The starting design is a nanobody modelled against a DUF6894 family protein from Aureimonas sp. SK2, where it sits across an acidic helix and a neighbouring loop.

The target sequence, which may be a single domain: MPRFFFHLFDGSEVVSDPEGMELAGLCEAKTEARADCRGFAVEELRSGRPFPIWSAVEICDGDGRVVHREWCRSLIPMTPIDHLRDPVAAEDAQRQAARGSRPGAGS

The starting nanobody, numbered sequentially along its chain: QVKLQQSGGGLVQPGGSLRLSCAASESISRFRLVGWYRQAPGNQRELVATISSTGSITYADSVKGRFTISRDNAKNTVYLQMNNLEPGDTAVYYCNLRRFWGAYGGIDYWGQGTQVTVSS

Predicted structure:
């Protein structure tokens, strides 16, 4: 089974996963990454810190390639308020993509 | 401040079985990974088996098909069923609870160790 690695980015800090997990595929890896985001968000809230809207778990395969990025904000249902599609939201997404992974210069 | 109490080791003949237990003082469901490592004299500590918060399991190649990890979240206990034991399985076995998240992430909790000896 392929091995996936789950690195937590919480703004300026990275918590690396040195061991990874053997999982059947990317679908299972996304399930793990979402659980990691949930666990991190719960602990931040328990510690009195804000929901980590700009934190993410990056999934790497055994070759070290980033195959997915799971944002903690994805745990929050997006509302149909038009601000969710406005320029501020687009700028935030662009900034976050630049921090969390290189947005596809070819990927 | 999590305390881990291990039990279940001992001396067994090749081909025998043992079951290790590790009881935690707090809910194991709050940990990303729970599992077992082992260390033989003169060797580095090595992964034996882990189970994730979602139930995904990883085994070292050397134990696949012989060892089974399980957990009981209601009892805050992790188990390792070891079947068809070989002399190469002789080691001190440690349970480990790993948290990737929380104040600083990367915080590990280790049990006290349980000797397993496989010899005729």
């Amino acid at each position: 089974m392929p091995r996936f690695f789950f690195h937590l980015f919480d703004g300026s800090e990275v918590v690396s996963d040195p061991e990874g997990m053997e999982l059947a595929g990317l679908c299972e890896a996304k399930t793990e990454a979402r659980a990691d985001c949930r666990g991190f968000a719960v602990e931040e809230l328990r510690s009195g810190r804000p929901f980590p809207i700009w934190s993410a778990v990056e999934i790497c395969d055994g070759d070290g390639r980033v195959v997915h990025r799971e944002w903690c904000r994805s745990l929050i249902p997006m509302t149909p308020i038009d601000h969710l599609r406005d320029p501020v939201a687009a700028e935030d997404a662009q900034r976050q993509a630049a921090r969390g992974s290189r947005p596809g210069a070819g990927s | 401040q999590v305390k881990l109490q291990q039990s279940g080791g001992g001396l067994v003949q090749p081909g025998g079985s043992l079951r290790l237990s590790c009881a935690a003082s707090e809910s194991i469901s709050r940990f990303r990974l729970v599992g077992w490592y082992r260390q033989a004299p003169g060797n580095q500590r090595e992964l034996v088996a882990t189970i994730s918060s979602t139930g995904s399991i990883t085994y070292a190649d050397s134990v696949k098909g012989r060892f089974t990890i399980s957990r009981d979240n209601a009892k805050n206990t992790v188990y390792l069923q070891m079947n068809n034991l070989e002399p190469g399985d002789t080691a001190v076995y440690y349970c480990n609870l790993r948290r990737f998240w929380g104040a600083y992430g990367g915080i590990d909790y280790w049990g006290q160790g349980t000797q397993v000896t496989v010899s005729s």

The binder's CDR2 gathers around target Glu32, while its CDR1 and CDR3 reach along the helix to Asp36, Phe40 and Glu43. Binder Tyr37 and Arg98 hold Glu19 in the target's loop, and binder Lys64 pairs with nearby Glu22. Nothing here was measured: every structure and outcome is a computed prediction.

The first step is S52A, which is predicted to be a looser binder than its parent, the starting design. Binder Ser52 rests against target Met21 and hydrogen bonds to Glu32. Alanine lacks the hydroxyl for that bond, which may be why the variant cannot be placed reliably.

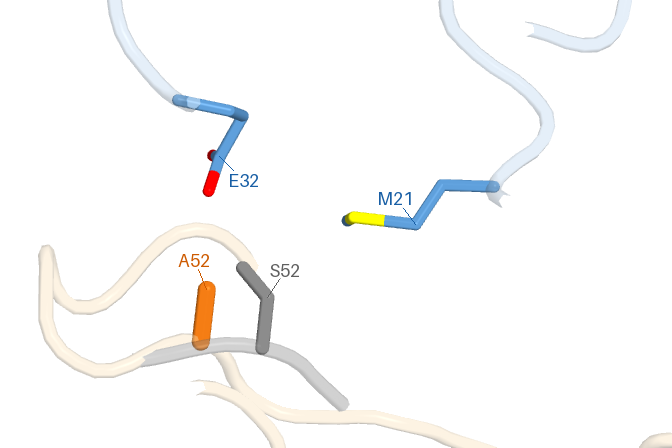
S52A beside target Met21 and Glu32, with the old side chain in gray, the new one in orange and target residues in blue. The close-ups each come from a single predicted structure, whose polar contacts are dashed; the text follows the consensus of the predictions, so the two can differ.

Next, S52Q and T54S together make the nanobody a poorer predicted binder. Both original CDR2 residues hydrogen bond to target Glu32. Glutamine is much longer than serine, and serine lacks threonine's methyl group, but the binding mode becomes uncertain and neither replacement can be singled out.

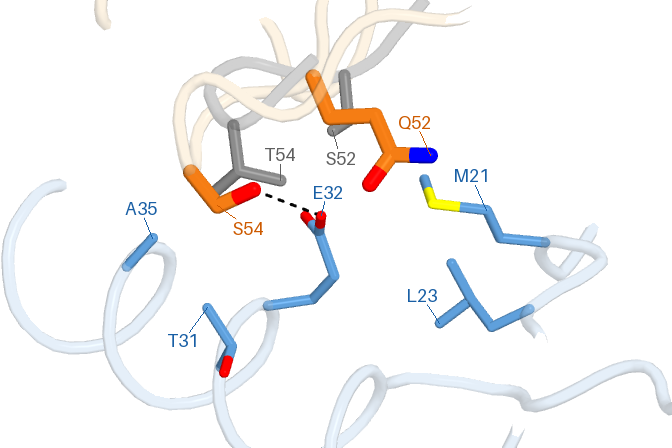
S52Q and T54S with target Met21, Leu23, Thr31, Glu32 and Ala35.

Y59E weakens predicted binding. Binder Tyr59 only grazes target Glu22, so the contacts explain little, and the variant has no dependable placement. Extra negative charge near an acidic surface is one possible cause.

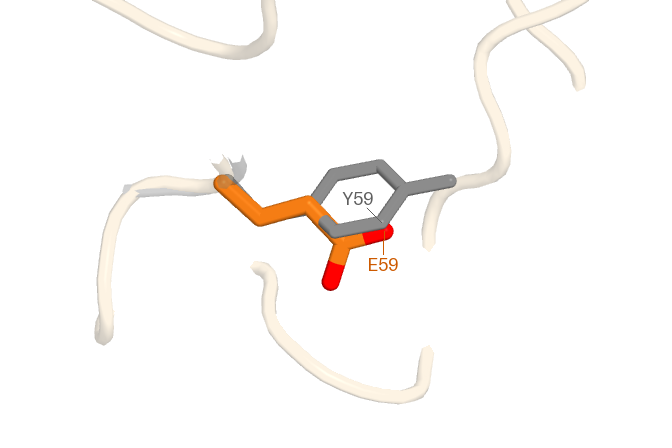
Y59E laid onto the parent's pose, with no target residue close enough to draw.

Grafting L33F and S52N onto the parent sequence is expected to loosen its grip. Binder Leu33 and Ser52 both lean on target Met21, and both replacements are bulkier. Crowding is plausible, though the complex is too uncertain to show it or to divide the blame.

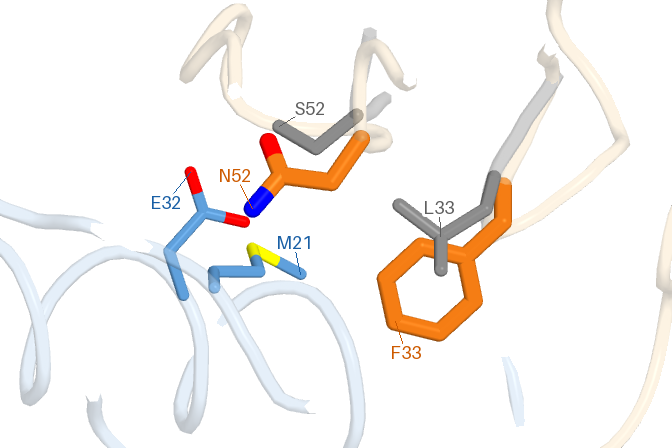
L33F and S52N laid onto the parent's pose near target Met21 and Glu32.

R32K is predicted to be a looser binder than the parent sequence. Binder Arg32, in CDR1, lies against target Phe6 and forms salt bridges with Asp17 and Asp36. Lysine keeps the charge but yields no settled pose, suggesting that arginine's broad, flat guanidinium group matters too.

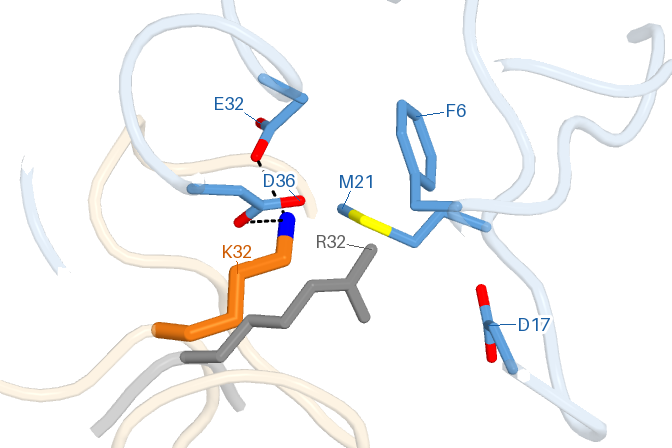
R32K among target Phe6, Asp17, Met21, Glu32 and Asp36.

Relative to the parent sequence, T54Y gives a poorer modelled binder. Binder Thr54 sits close against target Glu32 and hydrogen bonds to it. Tyrosine's large ring may not fit so near the helix, and the variant's position is left unresolved.

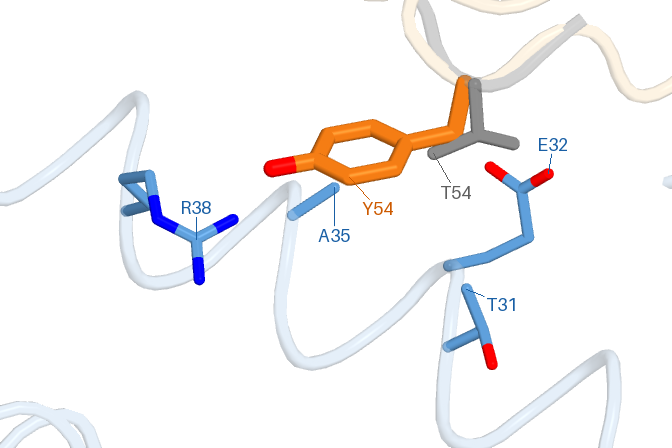
T54Y laid onto the parent's pose beside target Thr31, Glu32, Ala35 and Arg38.

G102L reduces computed binding. Binder Gly102, in CDR3, only brushes target Phe40, Glu43, Glu44 and Arg49, and the leucine variant cannot be located with confidence. These faint contacts do not explain the loss, and the starting design remains the parent.

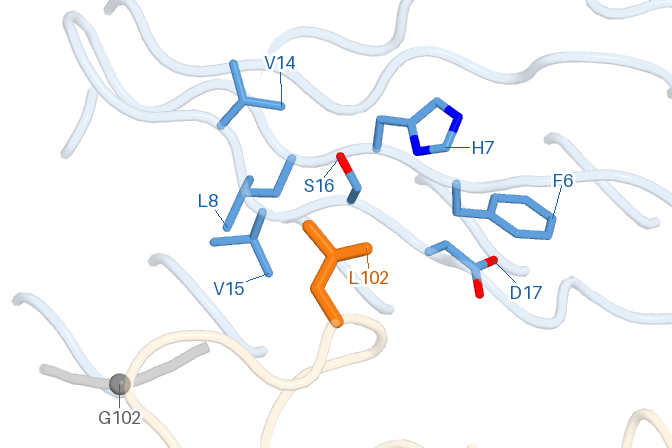
G102L laid onto the parent's pose near target Phe6, Leu8, Val15 and Asp17.

Introducing W101R improves the predicted grip, and the pose shifts. Binder Trp101 lay along target Asp36, Gly39 and Phe40. Arg101 instead lies against Phe6, Asp17 and Asp36 and forms salt bridges with Glu32 and Asp36.

Binder Arg32 gives up target Phe6 and Asp17 and gains contact with Ala35, a salt bridge to Glu32 and a hydrogen bond to that residue's backbone. Binder Leu33 leaves target Met21. Both arginines now engage the helix's acidic pair, a charge match that likely accounts for the gain. W101R joins the parent sequence.

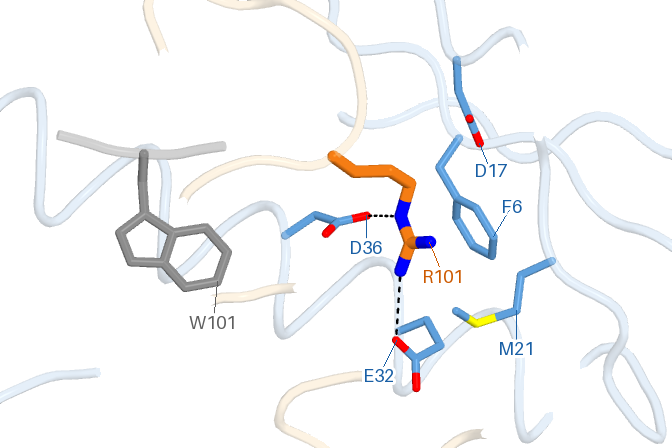
W101R with target Phe6, Asp17, Met21, Glu32 and Asp36, the old binder laid onto the new pose.

R32Y is expected to be far looser than this new parent. Tyrosine cannot reproduce binder Arg32's salt bridges to target Glu32 and Asp36, and no trustworthy pose emerges.

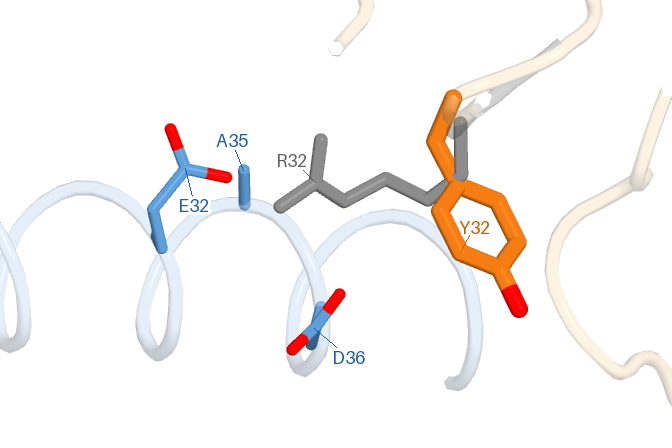
R32Y laid onto the parent's pose by target Glu32, Ala35 and Asp36.

R101T makes the nanobody a much poorer predicted binder, with no clear placement. Short, neutral threonine presumably can neither pair with target Glu32 and Asp36 nor stretch across Phe6 and Asp17 as binder Arg101 does.

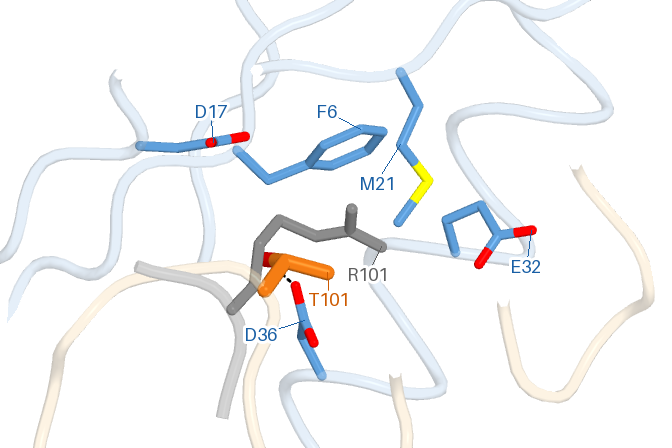
R101T among target Phe6, Asp17, Met21, Glu32 and Asp36.

S56E sharply weakens modelled binding. Binder Ser56 hydrogen bonds to target Glu32, and glutamate would set one negative charge against another. Repulsion is a reasonable inference, although the complex is too uncertain to confirm it.

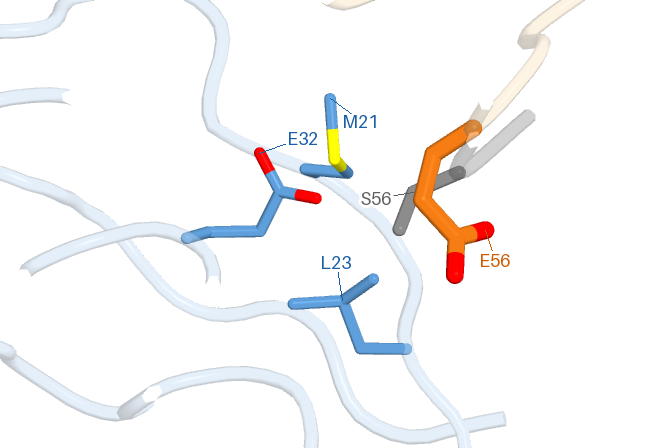
S56E near target Met21, Leu23 and Glu32.

Grafting R32H and R101H onto the parent sequence greatly loosens its predicted hold and leaves the pose in doubt. Histidine is shorter than arginine and mostly uncharged at neutral pH, so the pair probably forfeits the salt bridges to target Glu32 and Asp36. Their separate costs are unknown.

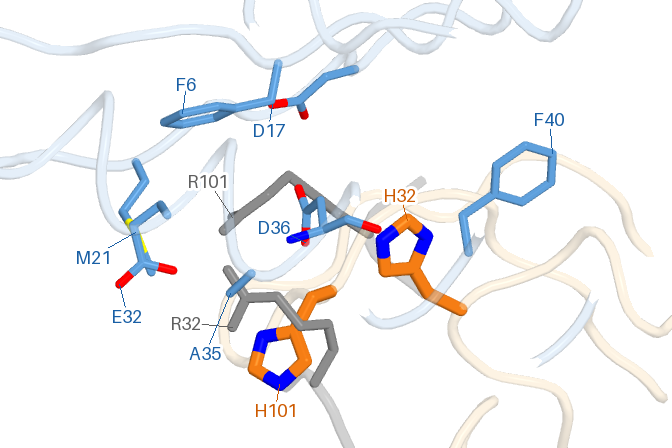
R32H and R101H with target Phe6, Asp17, Glu32, Asp36 and Phe40.

R32N is computed to be much looser than the parent sequence, and its placement is unreliable. Asparagine can hydrogen bond, but it lacks the reach and charge that binder Arg32 brings to target Glu32 and Asp36.

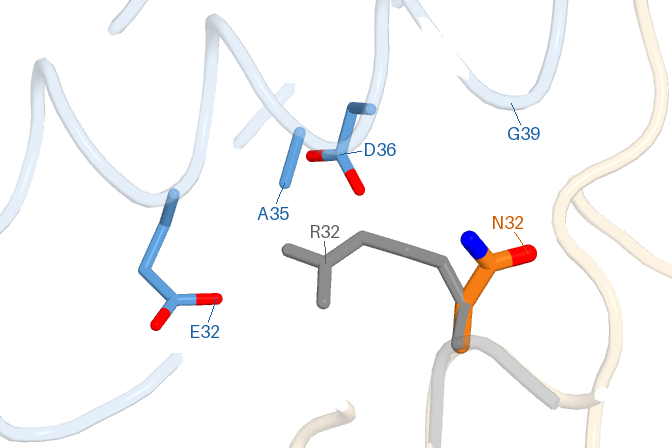
R32N laid onto the parent's pose beside target Glu32, Ala35, Asp36 and Gly39.

With I57V, the nanobody is predicted to bind about as well as its parent. Isoleucine and valine both just skim target Glu22, so trimming this CDR2 side chain changes little at the interface. The parent keeps Ile57.

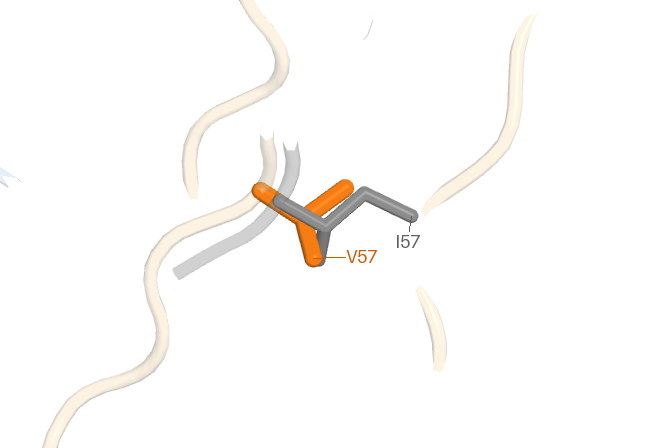
I57V, with no target residue near enough to draw.

S52D greatly weakens predicted binding. Aspartate replaces the hydroxyl that bonds to target Glu32 with a carboxylate that should repel it, and the binding mode is no longer clear. Every variant altering binder Ser52 has fared worse, which suggests a need for a small hydrogen bond donor.

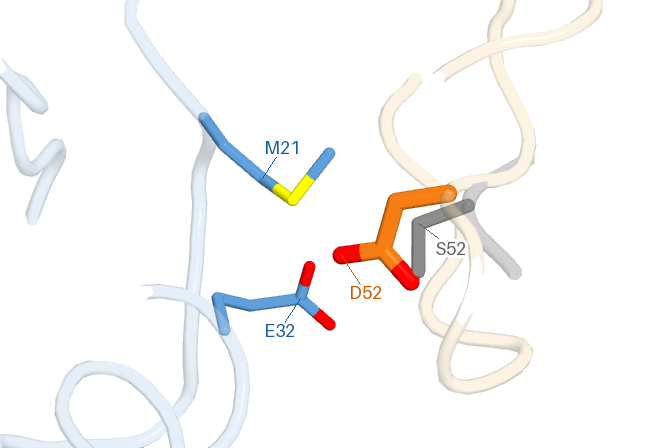
S52D laid onto the parent's pose near target Met21 and Glu32.

Adding R32F and T58N loosens the computed grip. Binder Phe32 lies along target Asp36, Gly39 and Phe40, without arginine's salt bridges. At binder position 58, a hydrogen bond to the target backbone moves from Glu22 to Gly20.

Binder Phe100 also leaves target Gly39, Phe40 and Glu43 for Leu8 and Asp36, and binder Arg30 meets target Arg46. The new contacts apparently fail to repay those lost, though the replacements cannot be judged separately.

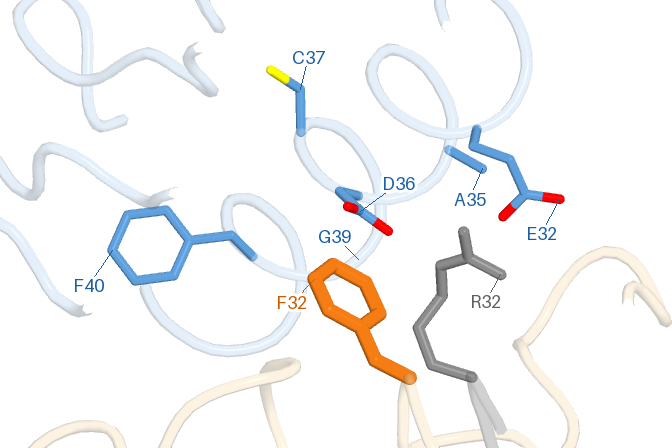
R32F against target Glu32, Ala35, Asp36, Gly39 and Phe40.

R98N is predicted to be far looser than the parent sequence, and it has no firm pose. Binder Arg98, in CDR3, forms a salt bridge with target Glu19 that short, neutral asparagine cannot make. This link to the target's loop appears to be an important anchor.

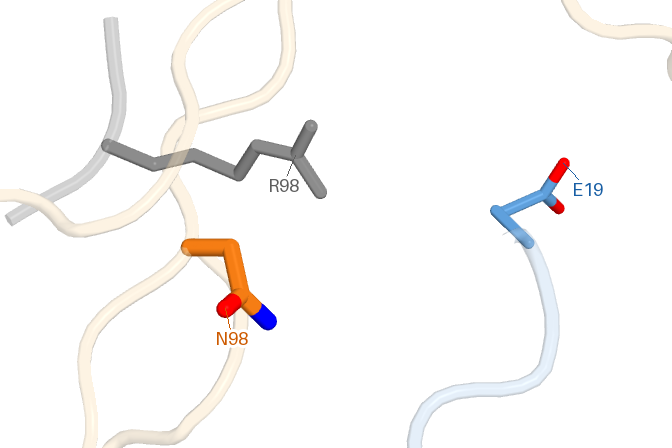
R98N beside target Glu19.

Relative to the parent sequence, T54V gives a better predicted binder. Valine stays against target Thr31 and Glu32 but drops threonine's hydrogen bond to Glu32, while binder Ser56 settles closer to that glutamate. Valine has nearly the same shape as threonine, so a compact, branched fit seems to matter more here than the hydroxyl. That would also agree with the earlier serine and tyrosine variants. T54V is carried forward.

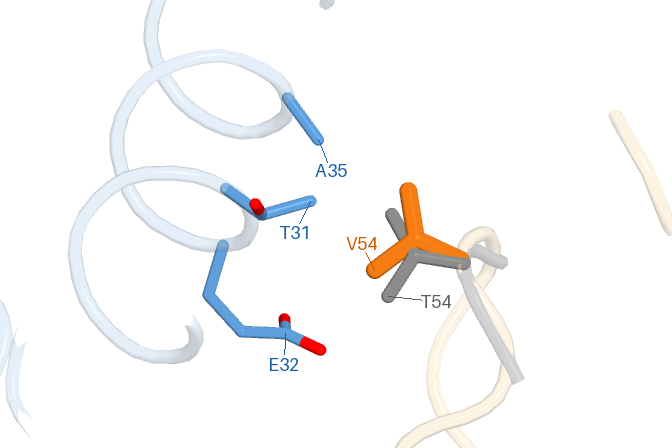
T54V against target Thr31, Glu32 and Ala35.

F100L and G102W together greatly improve predicted binding. Binder Phe100 touched target Glu43, and Leu100 covers Gly39 and Phe40 as well. Binder Gly102 had only faint contact with target Val15 and Ser16. Trp102 nestles among Leu8, Val15, Asp17, Asp36 and Val57 and hydrogen bonds to the backbone of Phe6. Binder Ser56 loses its closer contact with Glu32 but keeps the hydrogen bond.

Burying more nonpolar surface is a likely source of the gain, though neither replacement was tried alone. Leucine at binder position 102 fared worse earlier, so bulk alone is no guarantee: the indole's shape and donor group, the neighbouring Leu100 or the shifted pose could each matter. Both replacements are kept.

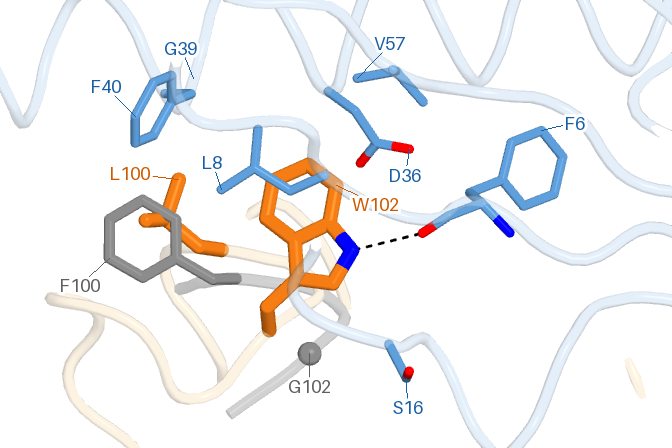
F100L and G102W with target Phe6, Leu8, Asp36, Gly39, Phe40 and Val57.

The best design overall carries T54V, F100L, W101R and G102W. It is predicted to bind far better than the start, with a confidently modelled interface.

Its sequence is: QVKLQQSGGGLVQPGGSLRLSCAASESISRFRLVGWYRQAPGNQRELVATISSVGSITYADSVKGRFTISRDNAKNTVYLQMNNLEPGDTAVYYCNLRRLRWAYGGIDYWGQGTQVTVSS

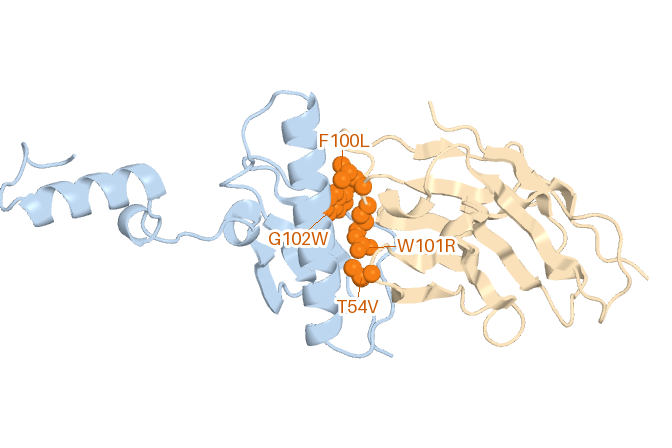
The whole final complex, with the target in pale blue, the binder in pale orange and side chains that differ from the start as orange spheres.

Against this target, the predictions favor arginines at binder positions 32 and 101, facing target Glu32 and Asp36, and another at 98 for target Glu19, which binder Tyr37 also holds. In CDR2 they favor small serines at 52 and 56 to hydrogen bond with target Glu32, and a compact valine at 54 against the helix.

In CDR3 they favor Leu100 and Trp102 as a pair, the leucine on the helix around target Phe40 and the tryptophan reaching Leu8, Val15 and Val57. Binder Tyr104 adds contact with the same patch and a hydrogen bond to target Asp10, though it was never varied. The changes to avoid are acidic side chains at binder positions 52, 56 and 59, added bulk at 52 and 54, and the loss of any of those three arginines, for which even lysine at position 32 is a poorer predicted substitute.